# Fitting a minibinder to a diatom MYB protein

The surface this binder covers is mostly helical, with exposed tryptophan and tyrosine rings set among arginines, lysines and asparagines. It belongs to a MYB DNA binding protein/transcription factor-like protein from Coscinodiscophyceae, and the sequence may represent just one domain.

Target sequence: MSNQKSPVDWEVIARDHGKGRNARECHDRWTRYLKPGARKGQWREEEDAIVLRVIAQSSEHPFTQWADLAPQLPGRSGKQIRDRWVNYLNPAINHLPFSRVDDLNLWEGHKELGKRWVEISVKVFNSTRSENHIKNRWYSAAFKKFIATEFGPNAYVKVGSDK

Starting binder, 79 residues in three helices: SNEEEMRAFFSEVRKDANEALRSFEETGDADAALESLSELKNIVVRNIEPDDDEFDRRAAKFIDLAESIEERVEELAAQ

Co-folded model of the target and the binder:
């Protein structure tokens, strides 16, 4: 008889690593994607409209009641709703492609701050690029090619090895 | 183990990336395929942590795959 529970004991993993993560945090990192139905990616216009309406009607700044939206968005968790707002719906976000100047600023910011993506967002981009947009750019082939062209074919790879 | 969960995660995202290509081949809807691939890259990137070098390496490899599929979709759509 097959057991439908996760084959991985998250309590054991969290305890064994002992690095400020609990079993819930380890479990949450992967399960939002691996669960059937919870992997649905594309956001519909009517879903976006619900988020925008609720935030526009809220007196709370910044808005924090993401879990309270989940009942209005079947199949979406509070974290998914917050991620949609922060990365796509928030009007303060710059959605234009990273320019050459943006890439140079990202490169210099990473030299100073390393993988502290939230701090790069705040200090380098004045919060107009989200943590996820910055990570997406940093790991993209286009950015790696830009850095190789500007600073030599081994410049980007060397940063990874110096960690 | 964390390694087993990581492998399952990347197995699922690779499966979904290949399905995006196959769905495009069946429907001709390049925009839907490209949007799906972009979302998969976002999901992977969102889970990158500063202190997890193995996830980082697998993420970089997946991003390369997803981008190669995007190029394939764009080439076929231009025909």
């Amino acid at each position: 008889m097959s057991n439908q529970k996760s084959p991985v004991d998250w309590e054991v993993i969290a305890r064994d690593h002992g690095k400020g993560r609990n079993a819930r945090e380890c479990h949450d990192r992967w399960t939002r994607y691996l669960k059937p139905g919870a992997r649905k990616g594309q956001w519909r216009e009517e879903e976006d409209a619900i988020v925008l309406r609720v935030i526009a009607q809220s007196s709370e700044h910044p808005f924090t009641q993401w879990a309270d939206l989940a009942p209005q968005l079947p199949g979406r968790s509070g974290k998914q709703i917050r991620d949609r707002w922060v990365n796509y719906l928030n009007p303060a976000i710059n959605h234009l492609p990273f320019s050459r100047v943006d890439d140079l600023n990202l490169w210099e910011g990473h030299k100073e701050l390393g993988k502290r993506w939230v701090e790069i967002s705040v200090k380098v981009f004045n919060s107009t690029r989200s943590e996820n947009h910055i990570k997406n750019r940093w790991y993209s082939a286009a950015f790696k090619k830009f850095i190789a062209t500007e600073f030599g074919p081994n410049a980007y790879v060397k940063v990874g090895s110096d960690k | 183990s964390n390694e087993e969960e990581m492998r399952a995660f990347f197995s699922e995202v690779r499966k979904d990336a290949n399905e995006a290509l196959r769905s495009f081949e069946e429907t001709g809807d390049a925009d839907a395929a490209l949007e799906s691939l972009s979302e998969l890259k976002n999901i992977v990137v969102r889970n990158i942590e500063p202190d997890d070098d193995e996830f980082d390496r697998r993420a970089a490899k997946f991003i390369d795959l997803a981008e190669s599929i995007e190029e394939r979709v764009e080439e076929l759509a231009a025909q």

Every structure and every change in binding described here is a prediction, with no measurement behind it. Each mutant is built from, and compared with, the best design so far, called the working design. Residues belong to the binder unless marked as the target's.

## The helices and their aromatic partners

Q: What happens with p.Glu5Ala in helix 1, p.Leu40Met in helix 2, and p.Phe55Ile and p.Asp56His in helix 3?

A: The mutant ranks far worse and has no reliable placement. Originally, Glu5 and Phe55 touch target Trp30, Leu40 meets target Tyr33, and Asp56 forms a salt bridge with target Lys115. Both packing and charge pairing may suffer, but no single mutation can be blamed.

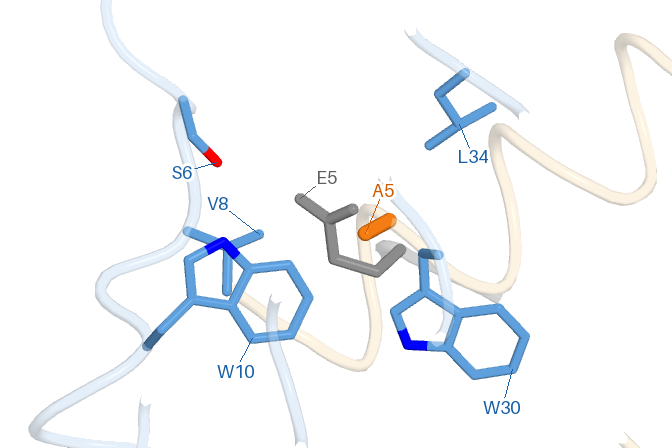
Here p.Glu5Ala is overlaid on the starting pose near target Val8, Trp10 and Trp30, with the old side chain gray, the new one orange and target residues blue. Dashes in these pictures mark polar contacts in a single prediction; the text goes by what most predictions agree on, which may be fewer bonds.

Q: How do p.Phe9Thr and p.Val13Thr in helix 1 fare with p.Phe55Tyr and p.Glu67Lys in helix 3?

A: Predicted binding is greatly reduced, and the pose is uncertain. Phe9 and Val13 normally cover target Tyr33, which small, polar threonines would probably do poorly. Lysine also cannot accept the hydrogen bond that Glu67 takes from the backbone of target Ala141.

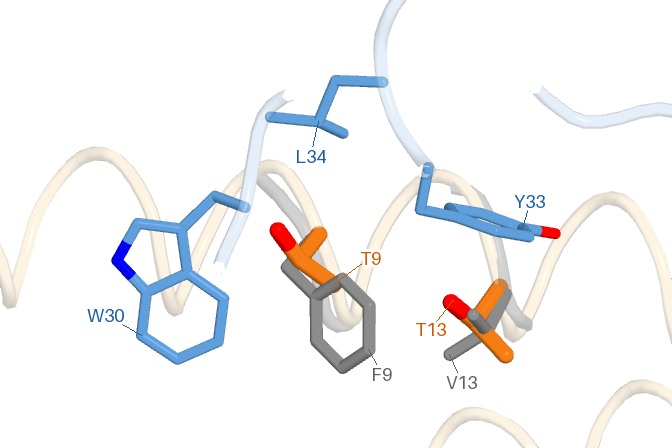
The overlay shows p.Phe9Thr and p.Val13Thr beside target Trp30, Tyr33 and Leu34.

Q: What about p.Ile63Lys and p.Glu67His, both in helix 3?

A: The pair comes out far behind in the prediction, without a convincing pose. Ile63 lies against target Tyr139, where burying a charge could be costly. The backbone bond made by Glu67 is also at stake, so the causes cannot be separated.

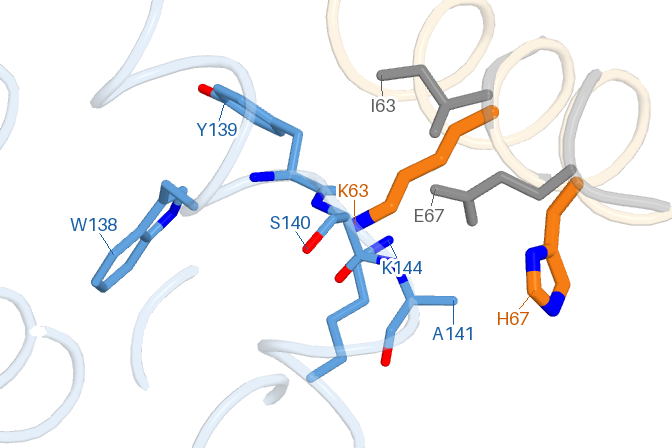
Both p.Ile63Lys and p.Glu67His are overlaid near target Tyr139, Ser140 and Ala141.

Q: What follows from p.Glu4Tyr in helix 1, p.Arg46Pro in helix 2, p.Glu49Ala in the loop after it, and p.Glu67Arg?

A: This mutant ranks far worse and cannot be placed with confidence. Glu4 has no lasting partner, but Arg46 pairs with target Asp83 and Glu49 rests on target Arg29. Proline lacks a backbone amide hydrogen and may distort helix 2, although losing Glu67 could matter as much.

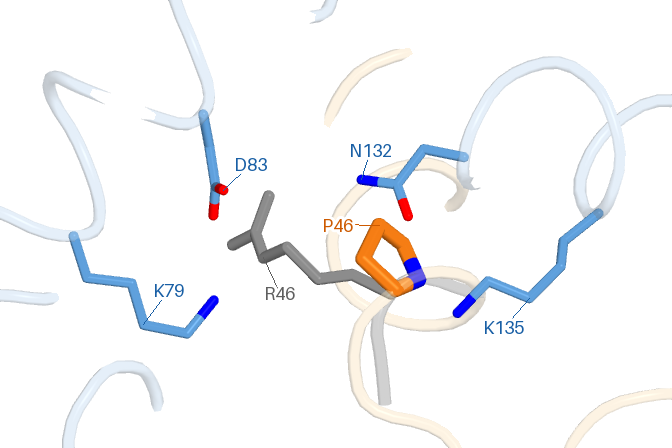
The overlay places p.Arg46Pro near target Asp83, Asn132 and Lys135.

Q: How does p.Glu5Lys do alongside p.Phe55His?

A: The modelled interface deteriorates severely, leaving no trustworthy pose. Glu5 lies along target Val8, Trp10 and Trp30, and Phe55 shares that last ring. A more polar histidine may cover it less well, and lysine adds positive charge toward a largely basic surface. The starting binder remains the working design.

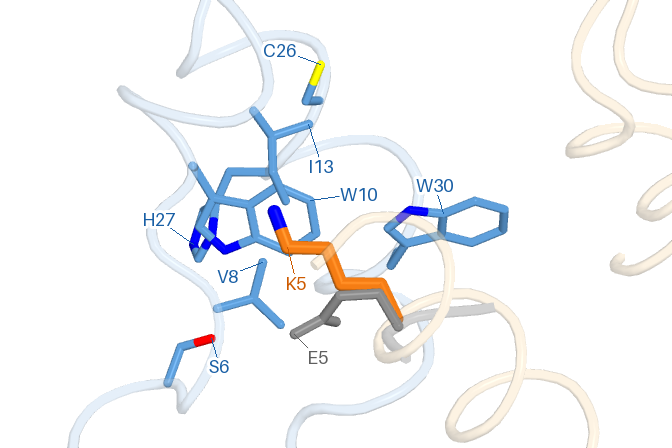
Target Val8, Trp10 and Trp30 appear around the overlaid p.Glu5Lys.

## The loop and helix 3

Q: What does p.Asp51Val do alone in the loop?

A: It ranks worse and is dropped. The pose shifts, yet neither aspartate nor valine keeps a steady contact with the target, so the contacts do not explain the result.

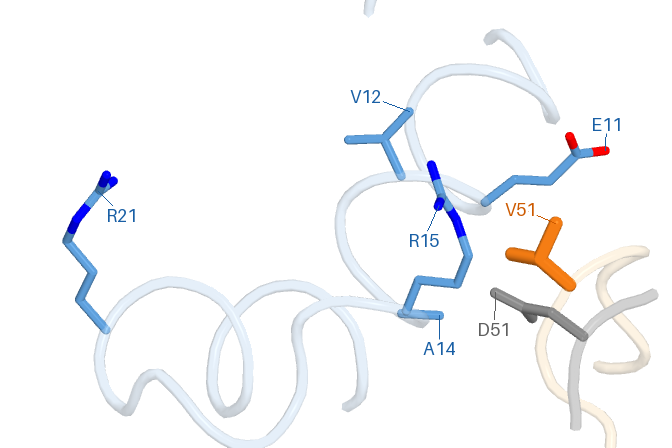
The mutation p.Asp51Val is shown with target Glu11, Arg15 and Arg21.

Q: What comes of combining p.Glu5Ala with p.Lys41Ile in helix 2 and p.Asp56Tyr and p.Ile63Leu in helix 3?

A: Predicted binding is sharply reduced, with no dependable pose. Lys41 only grazes target Asn136, whereas Asp56 bridges to target Lys115 and hydrogen-bonds to target Tyr139, the ring that Ile63 touches. Trading that acid for a bulky ring is one plausible cause among the four mutations.

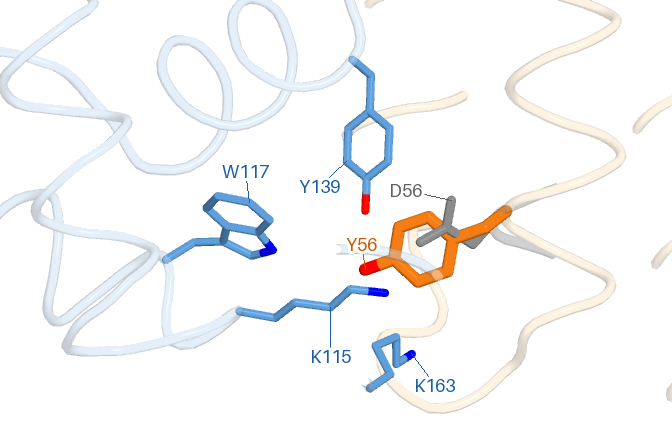
The overlay shows p.Asp56Tyr with target Lys115, Trp117 and Tyr139.

Q: How does p.Ile63Phe fare by itself?

A: It ranks better and joins the working design. Isoleucine touches target Tyr139, while phenylalanine reaches target Asn136 as well, suggesting that a broad, nonpolar ring fills this spot more fully. As the pose shifts, Val45 gains contact with target Asn132. Pro50 leaves target Lys115, and Asp56 stops packing against target Tyr139.

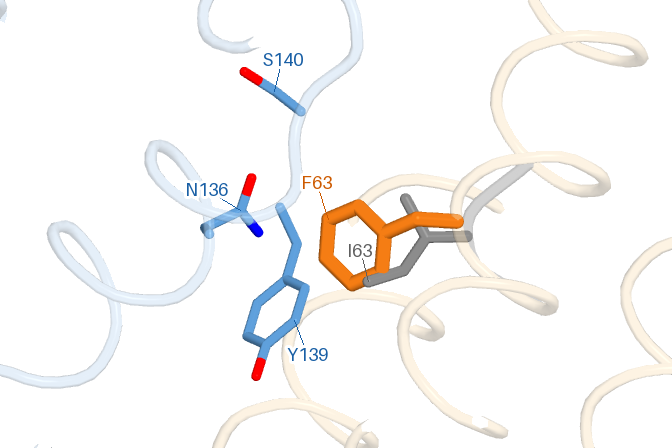
Target Asn136, Tyr139 and Ser140 are drawn around p.Ile63Phe.

Q: What does p.Glu67His do alone, one turn further along helix 3?

A: The mutant falls far behind in the prediction, and its placement becomes uncertain. Glu67 rests on target Ser140 and hydrogen-bonds to the backbone of target Ala141. A carboxylate suits an exposed backbone amide, and histidine apparently cannot substitute. This mutation might also suffice to explain the earlier result with p.Ile63Lys.

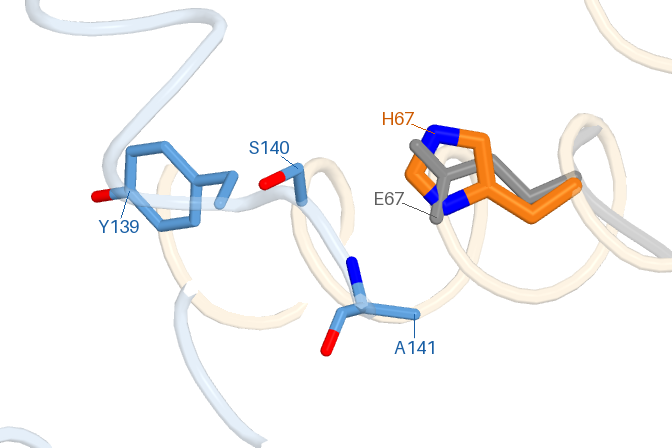
Here p.Glu67His is overlaid beside target Tyr139, Ser140 and Ala141.

Q: What happens when p.Glu67Asp accompanies p.Asp53Pro, near the start of helix 3?

A: The pair ranks far worse, and no reliable pose emerges. Aspartate keeps the charge at position 67 but may be too short to reach the target backbone. Proline also removes the salt bridge from Asp53 to target Lys115, so the importance of length remains an inference.

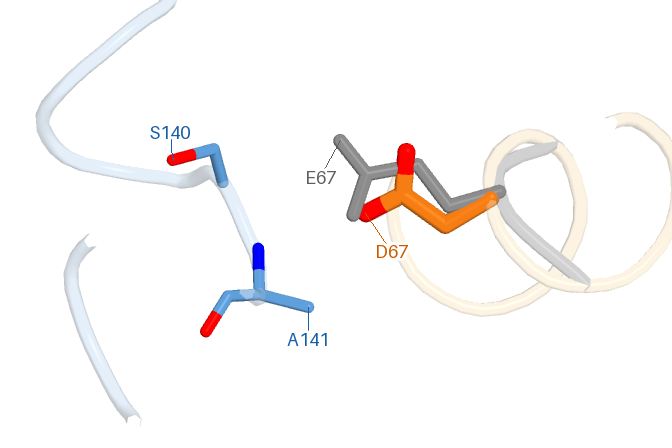
The overlaid p.Glu67Asp is shown with target Ser140 and Ala141.

Q: And p.Asp16His in helix 1 together with p.Glu67Val?

A: Predicted binding is much reduced, and the pose is unresolved. Asp16 hydrogen-bonds to target Tyr33 and pairs with target Arg39, a salt bridge histidine cannot make. Valine's side chain cannot hydrogen-bond to target Ala141. Either loss could be responsible, and the working design still carries only p.Ile63Phe.

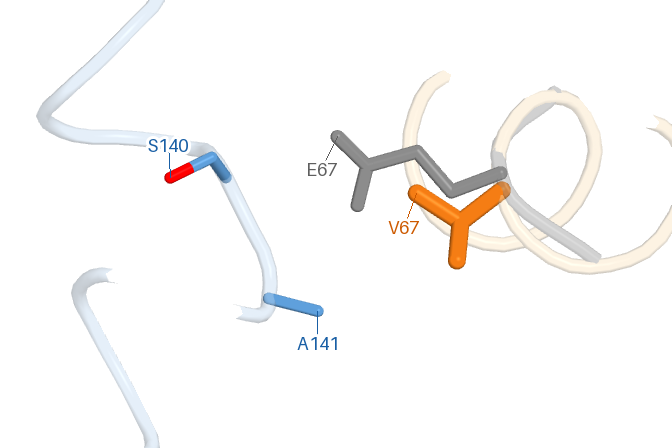
Target Ser140 and Ala141 appear beside the overlaid p.Glu67Val.

## Helix 2 and the surrounding charges

Q: What is the effect of p.Arg46Glu and p.Asn47Gly at the end of helix 2?

A: The modelled interface improves, and both mutations are carried forward. Arg46 by now only brushes the target, whereas Glu46 forms a salt bridge with target Arg32, despite the like charge of target Asp83 nearby. Gly47 gives up packing against target Arg29 but keeps its backbone hydrogen bond to it.

In the shifted pose, Ile48 gains a backbone hydrogen bond with target Lys135, and Glu49 meets target Arg21. The new charge pair and the room left by glycine may both contribute.

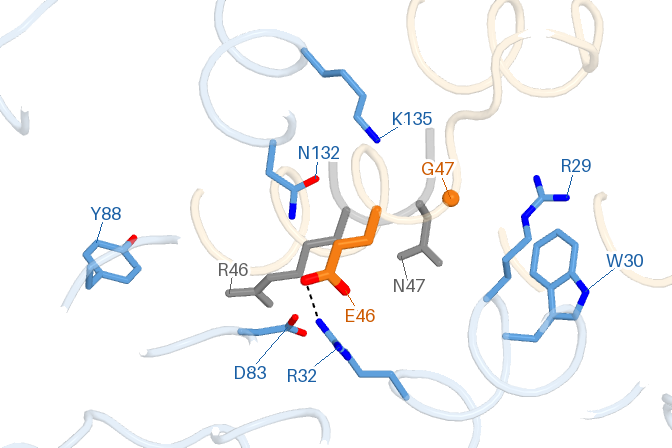
Both p.Arg46Glu and p.Asn47Gly are shown with target Arg29, Arg32 and Asp83.

Q: How does the design respond to p.Asn2Asp in helix 1, p.Glu46Ala, p.Pro50Leu in the loop and p.Asp64Tyr in helix 3?

A: It ranks far worse, with no credible placement. In the working design, Asn2 touches target His17 and Pro50 again touches target Lys115. Glu46 and Asp64 pair with target Arg32 and Lys144, respectively. Removing those acids is a likely cost, though neither is tested alone.

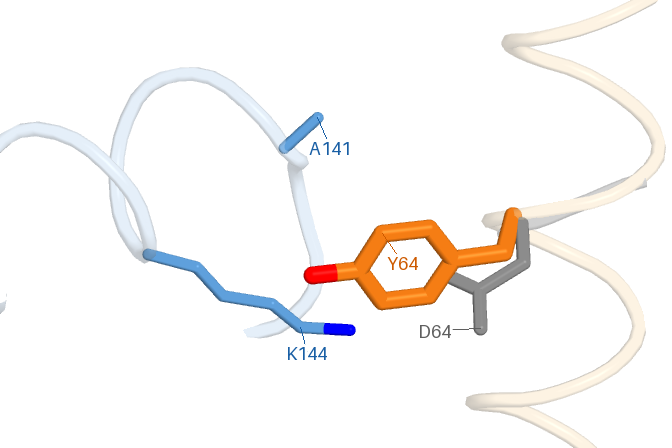
The overlay shows p.Asp64Tyr near target Ala141 and Lys144.

Q: What do p.Glu5His and p.Pro50Glu do together?

A: Predicted binding is essentially unchanged, so the working design stays. Position 5 moves from target Ile13 to target Trp30, and position 50 from target Lys115 to target Arg116. Glu46 moves away from target Asp83, while Glu49 loses its packing against target Arg21. These exchanges may roughly balance.

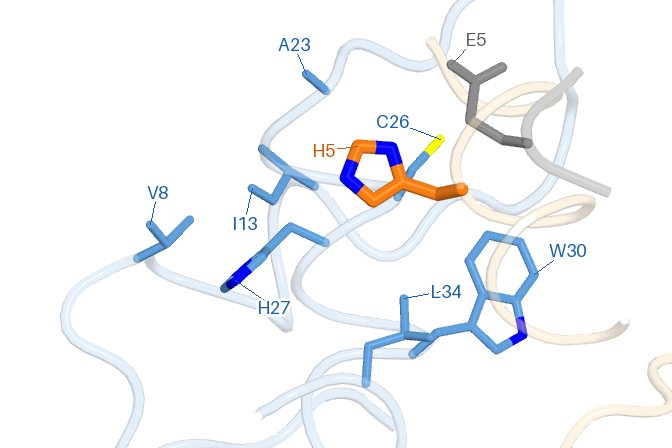
The mutation p.Glu5His is drawn with target Ile13, Trp30 and Leu34.

Q: What does p.Glu49Ile do in the loop?

A: It comes out behind in the prediction and is set aside. Glu49 forms a salt bridge with target Arg21, whereas isoleucine settles against target Cys26 and Trp30. The pose shifts, adding hydrogen bonds to target Tyr88 and Tyr139 but breaking the backbone bond between Ile48 and target Lys135. The new contacts apparently do not repay the lost ones.

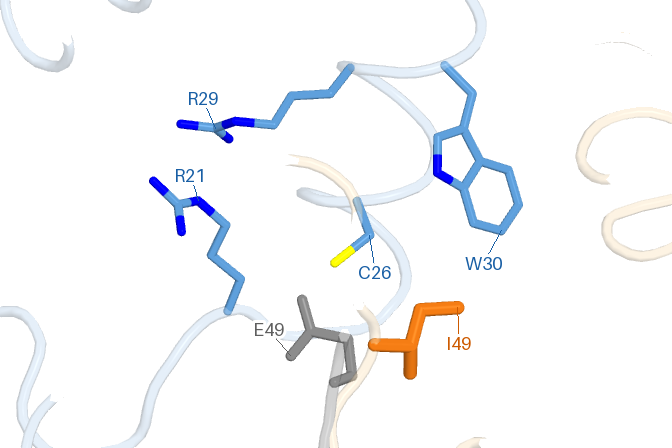
Target Arg21, Cys26, Arg29 and Trp30 are shown with p.Glu49Ile.

Q: How does p.Pro50Glu fare alone?

A: It ranks about level and is not adopted. Contact again passes from target Lys115 to target Arg116, without a salt bridge. Asn42 gains a hydrogen bond to target Tyr88 and Glu49 pairs with target Arg29, showing that added contacts need not improve predicted binding.

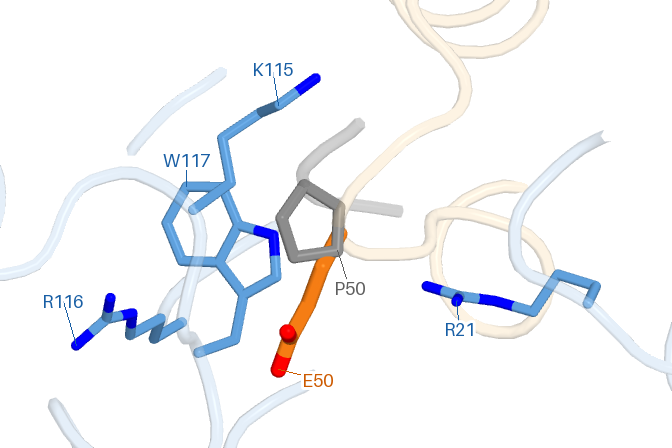
Here p.Pro50Glu appears near target Lys115, Arg116 and Trp117.

Q: What happens when p.Glu5His and p.Pro50Glu come with p.Asn42Trp in helix 2 and p.Ala60Gly in helix 3?

A: Predicted binding is improved, and all four mutations are kept. Asn42 hydrogen-bonds to target Asn136, whereas Trp42 spreads across target Asn87, Tyr88, Asn132 and His133. Ala60 rests on target Tyr139, which Gly60 only skims. His5 and Glu50 meet target Trp30 and Arg116 as before, and the shifted pose separates Glu12 from target Leu34.

Because the mutations at positions 5 and 50 are neutral as a pair, the gain probably involves the other two. Tryptophan's broad ring is the likelier contributor, but no mutant separates it from the glycine.

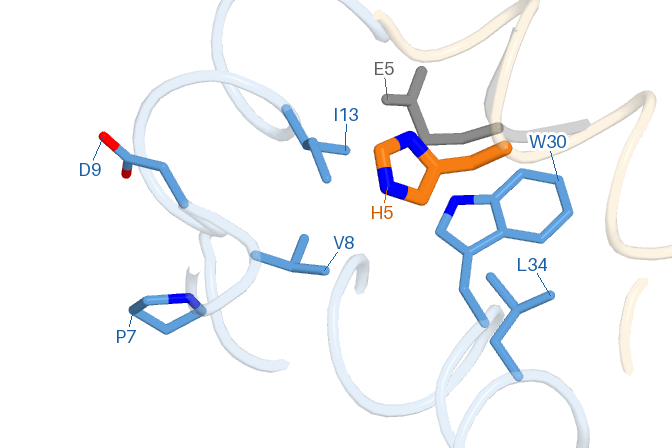
The mutation p.Glu5His is shown with target Val8, Ile13 and Trp30.

## The whole interface

The best design overall ranks far better than the start and has a confidently predicted interface. It carries p.Glu5His, p.Asn42Trp, p.Arg46Glu, p.Asn47Gly, p.Pro50Glu, p.Ala60Gly and p.Ile63Phe.

Final sequence: SNEEHMRAFFSEVRKDANEALRSFEETGDADAALESLSELKWIVVEGIEEDDDEFDRRAGKFFDLAESIEERVEELAAQ

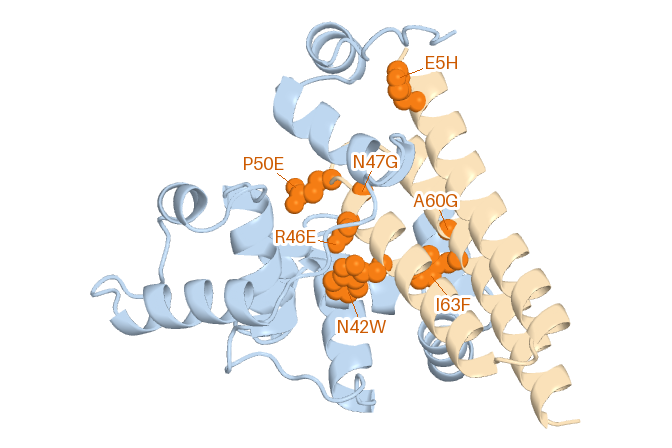
The final complex shows the target in pale blue and the binder in pale orange, with side chains that differ from the start as orange spheres.

The predictions favor aromatic side chains against the target's exposed rings: Phe9 on target Trp30 and Tyr33, Trp42 around target Tyr88, and Phe63 on target Asn136 and Tyr139. Of these, only Phe63 is supported by a single mutation. Nonpolar Val45 and Ile48 hold target Lys135 through packing and backbone hydrogen bonds.

They also favor well-placed acids. Glu67 meets the backbone of target Ala141, Asp53 and Asp56 pair with target Lys115, and Asp64 pairs with target Lys144. Glutamate at position 46 is favored together with glycine at 47, while histidine at 5 and glutamate at 50 appear merely tolerated.

The clearest thing to avoid is replacing Glu67, since every mutant that does so ranks far worse, although only histidine is tested alone. The predictions also disfavor trading the loop acids for the branched, hydrophobic Ile49 or Val51. Less certainly, because the evidence comes from combined mutations, they argue against altering Phe9 or Phe55, putting proline into a helix, or removing the acids that face the target's lysines.